Designing a minibinder against a nickel-type superoxide dismutase maturation protease

The target is the nickel-type superoxide dismutase maturation protease from Streptomyces.

Target sequence: MVEIGRPRKRFGVVDVTGASMVPTLLNGDQLVVRYGAAVRPGNVVVLRHPLQQDLLVVKRAVERRPGGAWWVLGDNPYNETGDSTVYGPVPAELVLATAVLRFRPREEDQRSLRARLSWAASALRPLRADSSASSRLRAR

Starting binder sequence: MERFRYRKGDDRAYMRVVDGLTYIRIVTADGTVKLFSRSRPRDREIAERVLAGMGFRLVEADEEVDHD

Computed backbone of the complex, before any changes:
Amino acid sequence: MVEIGRPRKRFGVVDVTGASMVPTLLNGDQLVVRYGAAVRPGNVVVLRHPLQQDLLVVKRAVERRPGGAWWVLGDNPYNETGDSTVYGPVPAELVLATAVLRFRPREEDQRSLRARLSWAASALRPLRADSSASSRLRAR
Amino acid sequence: MERFRYRKGDDRAYMRVVDGLTYIRIVTADGTVKLFSRSRPRDREIAERVLAGMGFRLVEADEEVDHD
């Protein structure tokens, strides 16, 4: 029997590839994401590339635009990021999830106790809305 | 097959709908070509909004019968 109720937000895990979100996210990071969550300025979001909609990308939602669309930017100021500077505002339907947690896997060459302790201290980081991140990163 | 031409100043965008798939090509004033691949028929509507959000305006829409 099908129950018709309000859809619940669901969590997922996505892998980060590339450098467009450096230093916030590094290649190889994993994100815990929440599908269906309301997007706020400064959230890191998973979205479908607006002009290649079979491709998922991770960007920061910087500014809401008319029609519920979002201006998104990569955090890396030194990287051509494939963001709204290229394809304009992203329609709300293509913004799939907000990222809430970043997990950074341990590098296989880290065998010393110092390296293991350093990894343990930094492996998990919450990703909260940070509406000033883009300005701050581009300033320096 | 449906074809759509857009312009934004000296930049051009082209959208084709073939067999329920949407193909987009953008040509900037310097001649750089960016090919963006297909979307489902529902996604065509979204692609149109994306081009509009980029500042492209529709200038021509054609329907043409594929013929062999």

All structures and binding outcomes here are computational estimates, and none has been measured.

Trial 1. Q: What happens when the starting binder, our first incumbent, takes F36W in strand 4 and V50W in its helix? A: The result is a predicted loss. Binder Phe36 originally rests against target Leu51, and Val50 against target Pro50, Leu51 and Pro91. With two tryptophans, the binder cannot be placed reliably. This nonpolar patch may lack room for so much bulk, though either substitution could be responsible.

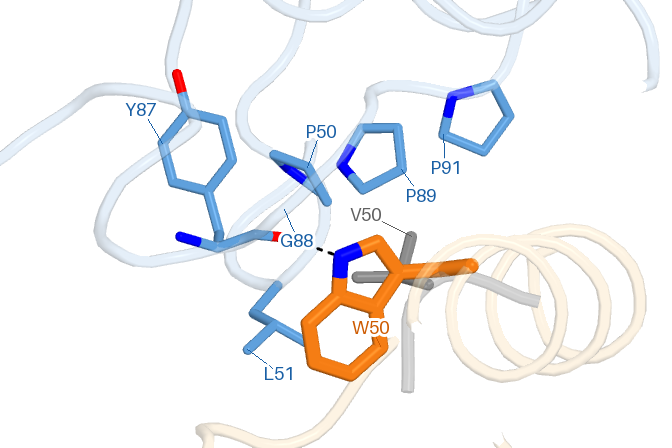
V50W is shown with target Pro50, Leu51, Tyr87 and Pro91, with the old side chain gray, the new one orange and target residues blue. In every panel, a dashed line is a polar contact in that particular model; the description keeps to bonds found in a majority of the models.

Trial 2. Q: How do the helix substitutions I46Q and G53Y fare? A: They are expected to reduce affinity. Binder Ile46 lies against target Pro91 and Leu94, while Gly53 only grazes target Pro89. The variant's binding position is uncertain, but a polar glutamine may cover that hydrophobic surface poorly, and tyrosine may crowd the space beside glycine.

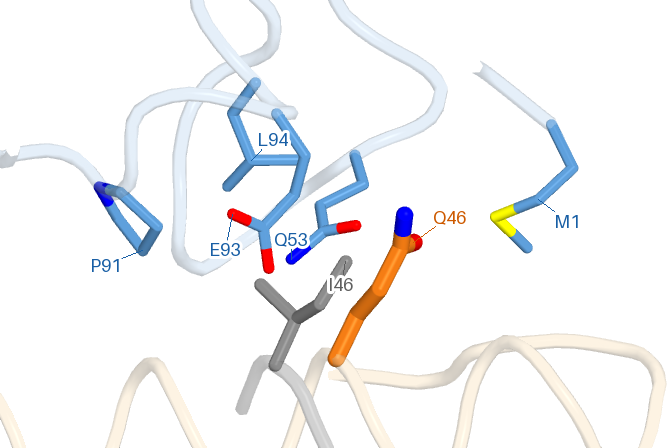
I46Q is shown with target Gln53, Pro91, Glu93 and Leu94.

Trial 3. Q: What about R38S in strand 4 with D43A in the helix? A: This pair brings a large predicted gain and becomes the incumbent. Binder Arg38 has no lasting target contact, whereas Ser38 hydrogen-bonds to the backbone of target Gln53. Ala43 only brushes that glutamine, which Asp43 leans against. Nearby, binder Phe36 gains contact with target Gln52, and binder Ser39 gains hydrogen bonds to target Asp54, including through backbone. Shorter side chains plausibly let the strand settle against this target loop, although neither substitution can take the credit alone.

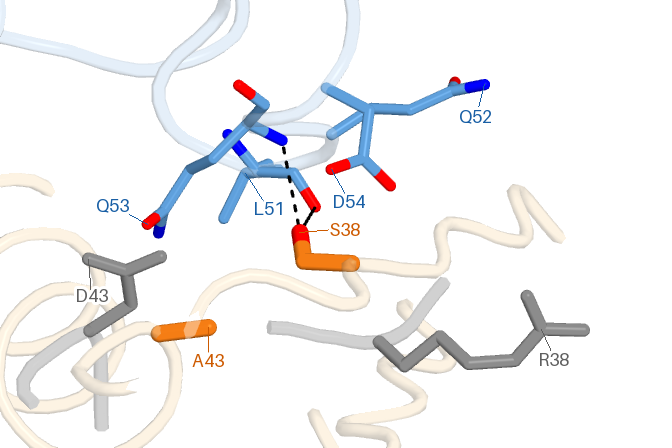
R38S and D43A are shown with target Leu51, Gln52, Gln53 and Asp54.

Trial 4. Q: What follows from F36K, together with R40T in the loop after strand 4? A: The variant comes out far behind in the prediction. Binder Phe36 now contacts target His49, Leu51 and Gln52, and lysine loses the histidine. Thr40 hydrogen-bonds to target Gln53 and removes Arg40's close approach to the like charge of target Arg48, but also its packing there. Lost packing, perhaps especially the aromatic ring's, seems to outweigh the electrostatic relief.

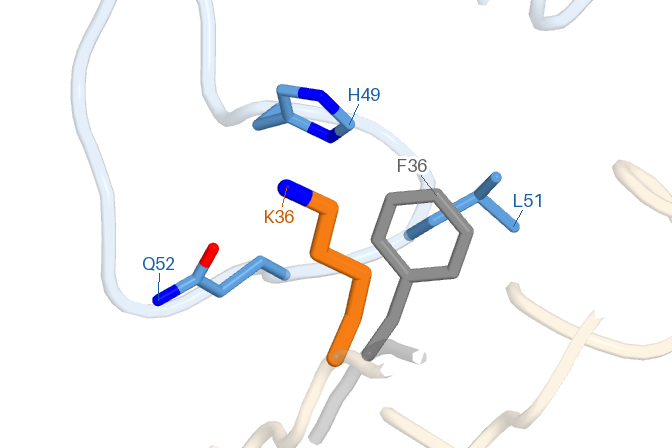
F36K is shown with target His49, Leu51 and Gln52.

Trial 5. Q: How does the binder respond to I24W in strand 3 and R40S? A: Affinity is expected to fall sharply. In the incumbent, Ile24 scarcely reaches target Leu51, and Arg40 lies along target Arg48 and Gln53. No dependable complex emerges for the variant. Tryptophan might crowd the binder's own packing, while serine offers little surface in place of arginine.

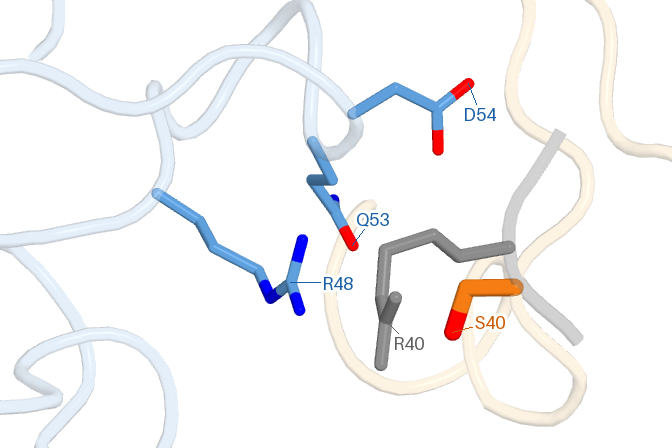
R40S is shown with target Arg48, Gln53 and Asp54.

Trial 6. Q: Where do S37Q in strand 4 and R49I in the helix leave the design? A: They leave it behind in the prediction. Binder position 37 only skims the target with either side chain. Arg49, however, forms a salt bridge with target Glu93, which Ile49 trades for a faint touch on target Pro91. Losing the charge pair is the likelier cause.

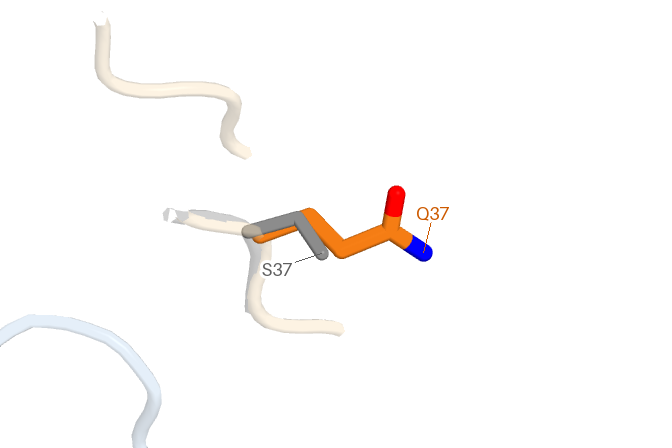
S37Q is shown with no target residue near enough to be drawn.

Trial 7. Q: What is the effect of F36Q with R40W? A: It is a large predicted loss. Binder Trp40 keeps contact with target Arg48 and Gln53, reaches Leu94, and adds a hydrogen bond to Gln53 and a backbone hydrogen bond with Asp54. Yet binder Gln36, like lysine earlier, loses target His49. This again suggests that the ring at 36 matters, and shows that extra contacts need not improve a prediction.

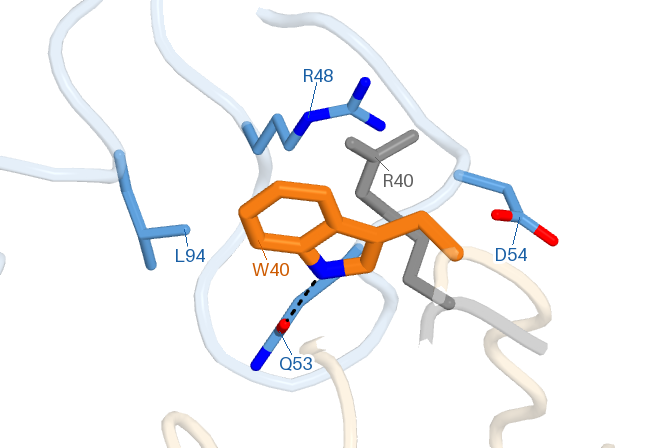
R40W is shown with target Arg48, Gln53, Asp54 and Leu94.

Trial 8. Q: What if the helix carries V50T and M54W? A: The pair is expected to reduce affinity greatly. Binder Val50 and Met54 together cover target Pro50, Leu51, Tyr87 and Pro91. The variant has no trustworthy placement. Threonine puts a hydroxyl where valine has a methyl, and tryptophan is bulkier and stiffer than methionine, so either could spoil this hydrophobic fit.

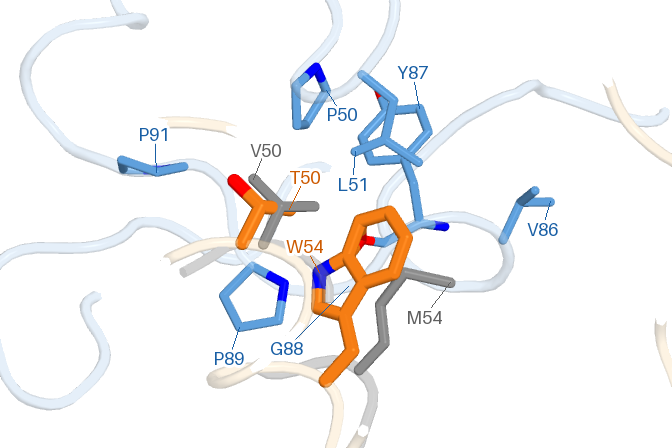
M54W and V50T are shown with target Pro50, Leu51, Tyr87 and Pro91.

Trial 9. Q: How do the neighbouring strand substitutions F36P and S37V turn out? A: A large predicted loss follows. Binder Ser37 makes only glancing contacts, but Phe36 lies against target His49, Leu51 and Gln52. Proline removes both the aromatic ring and a backbone hydrogen-bond donor, which could disturb the strand. The modelled complex is too uncertain to confirm this.

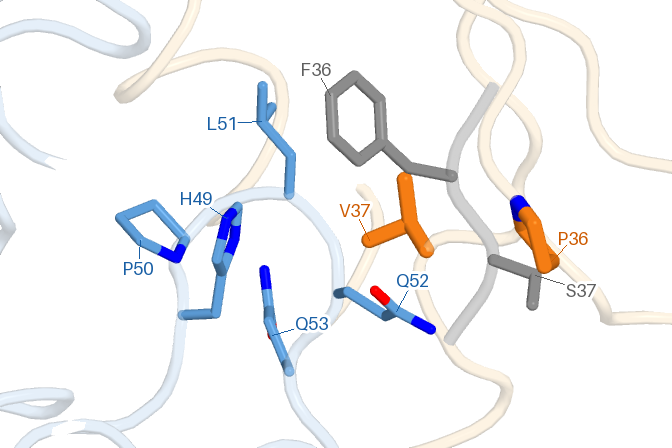
S37V and F36P are shown with target residues His49 through Gln53.

Trial 10. Q: What comes of S39T in the loop and V50I in the helix? A: The design falls far behind in the prediction. Binder Thr39 keeps serine's hydrogen bonds to target Asp54 and adds packing there, while Ile50 touches the same target residues as valine. However, binder Ser38 loses its bond to the backbone of target Gln53. One extra carbon at either position may be enough to shift a close fit.

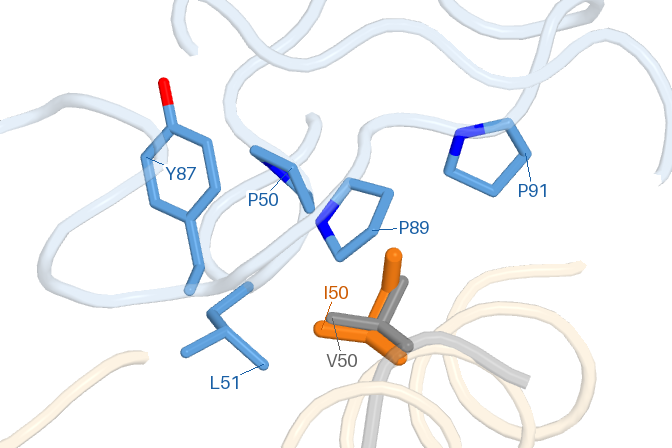
V50I is shown with target Pro50, Leu51, Tyr87, Pro89 and Pro91.

Trial 11. Q: What happens with F36Y in the strand and A47S in the helix? A: They are expected to enhance affinity, and both join the incumbent. Binder Tyr36 preserves the ring's contacts with target His49, Leu51 and Gln52. Ser47 hydrogen-bonds to target Gln53, which alanine hardly reaches, and binder Ser38 now also nestles against that glutamine. The new bond is a plausible explanation, but the tyrosine may contribute too.

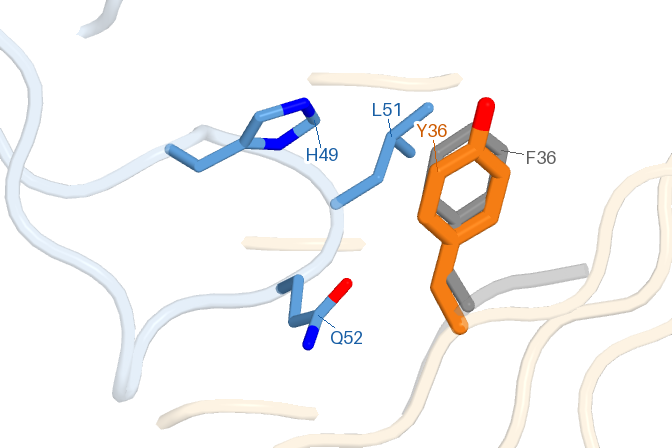
F36Y is shown with target His49, Leu51 and Gln52.

Trial 12. Q: How does the helix take I46H and V50Q? A: The predicted loss is large. Incumbent Ile46 sits against target Gln53, Glu93 and Leu94, and Val50 against target Pro50, Leu51 and Pro91. With polar replacements at both positions, no convincing bound arrangement appears, consistent with a need for nonpolar side chains on this helix face.

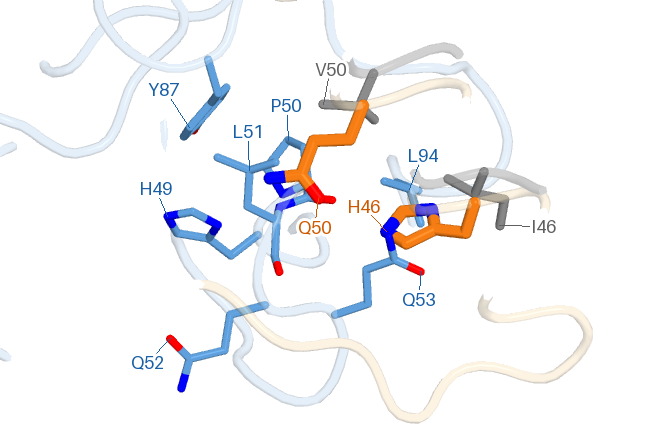
I46H and V50Q, laid onto the incumbent's pose, are shown with target Pro50, Leu51, Gln53, Tyr87 and Leu94.

Trial 13. Q: What results from the reversion Y36F combined with S47N? A: The variant comes out behind in the prediction. Binder Phe36 keeps tyrosine's partners, and Asn47 still hydrogen-bonds to target Gln53. Binder Ser38, though, exchanges its bonds to the backbone of target Leu51 and Gln53 for another bond to Gln53. The longer asparagine may nudge the strand out of alignment, but the missing tyrosine hydroxyl could also matter.

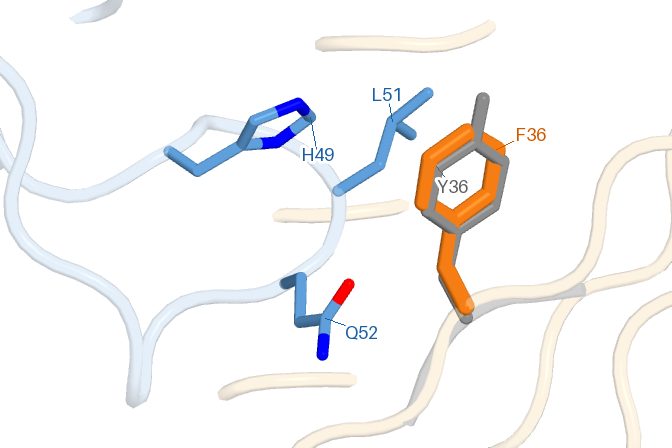
Y36F is shown with target His49, Leu51 and Gln52.

Trial 14. Q: How do S37T and I46M compare with the incumbent? A: Predicted affinity is essentially unchanged, so the incumbent stays. Binder Thr37, like serine, remains marginal to the interface. Met46 retains target Gln53 and Leu94 while exchanging Glu93 for Pro91, and binder Ser38 loses its packing against target Gln53. Another hydrophobic side chain appears tolerable at 46.

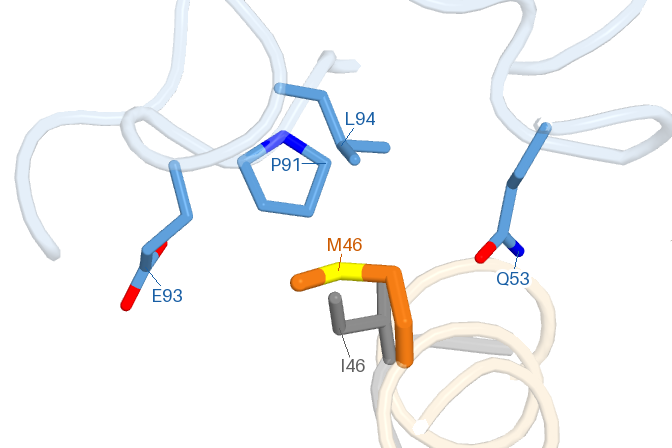
I46M is shown with target Gln53, Pro91, Glu93 and Leu94.

Trial 15. Q: What do I26T in strand 3 and R40E in the loop do? A: They produce a predicted loss. Replacing binder Arg40 with glutamate turns a like-charge encounter with target Arg48 into a salt bridge, but puts negative charge beside target Asp54. Thr26 loses isoleucine's light touch on target Leu51, which the binder's own Leu51 now contacts. The new repulsion may offset the bridge, or threonine may weaken the binder's internal packing.

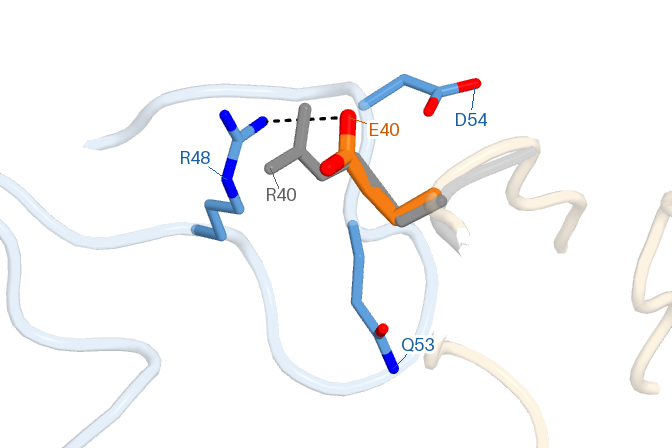
R40E is shown with target Arg48, Gln53 and Asp54.

Trial 16. Q: What if I24F accompanies the reversion A43D? A: This is expected to reduce affinity substantially. Binder Phe24 meets target Leu51 more fully than isoleucine does, and Asp43, like alanine, only brushes target Gln53. Elsewhere, binder Tyr36 loses target Gln52, Ser38 loses its bond to the target Leu51 backbone, and Ile46 loses target Gln53. Either larger side chain may push the surfaces apart.

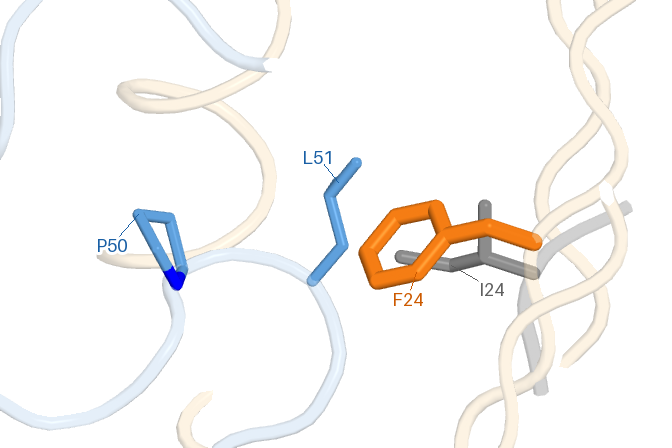
I24F is shown with target Pro50 and Leu51.

Trial 17. Q: How does Y36I fare alongside I46H? A: The pair comes out far behind in the prediction. It removes the binder's ring from target His49, Leu51 and Gln52, and makes the side chain facing target Leu94 more polar. The variant cannot be positioned with confidence, so weaker packing at these sites remains an inference.

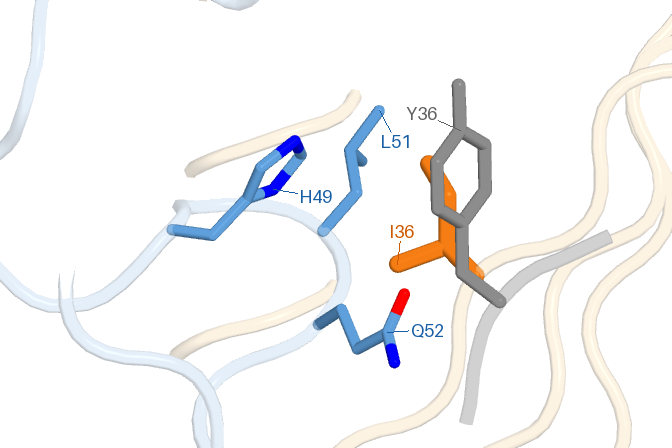
Y36I, laid onto the incumbent's pose, is shown with target His49, Leu51 and Gln52.

The best design overall comes from trial 11. It carries F36Y, R38S, D43A and A47S, has a confidently modelled interface, and shows a large predicted gain over the start.

Final binder sequence: MERFRYRKGDDRAYMRVVDGLTYIRIVTADGTVKLYSSSRPRAREISERVLAGMGFRLVEADEEVDHD

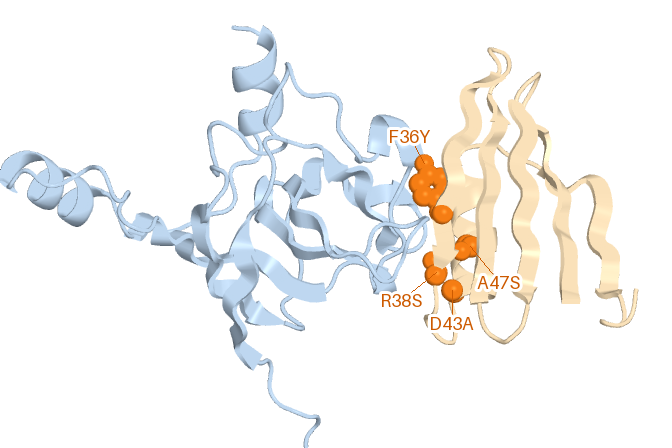
The whole final complex is shown with the target pale blue, the binder pale orange and the side chains that differ from the start as orange spheres.

The predictions favor a binder that fits closely against the target loop from His49 to Asp54. That calls for tyrosine or phenylalanine at binder position 36, over target His49, Leu51 and Gln52, and for small residues nearby. Ser38 bonds to the target backbone, Ser39 to target Asp54 and Ser47 to target Gln53, while Ala43 appears to leave room for them.

Along the binder helix, the predictions favor a hydrophobic face: isoleucine or methionine at 46 against target Leu94, compact Val50 against target Pro50, Leu51 and Pro91, and Met54 against target Leu51 and Tyr87. Binder Arg42 and Arg49 supply positive charge for target Glu93. Arg40 remains despite neighbouring target Arg48, though its replacements never appear alone.

Because all substitutions come in pairs, individual blame is tentative. Still, the predictions argue against removing the aromatic ring at binder position 36, placing polar residues at 46 or 50, giving up the charge at 49, or adding bulk at 24, 39, 43, 50 or 54.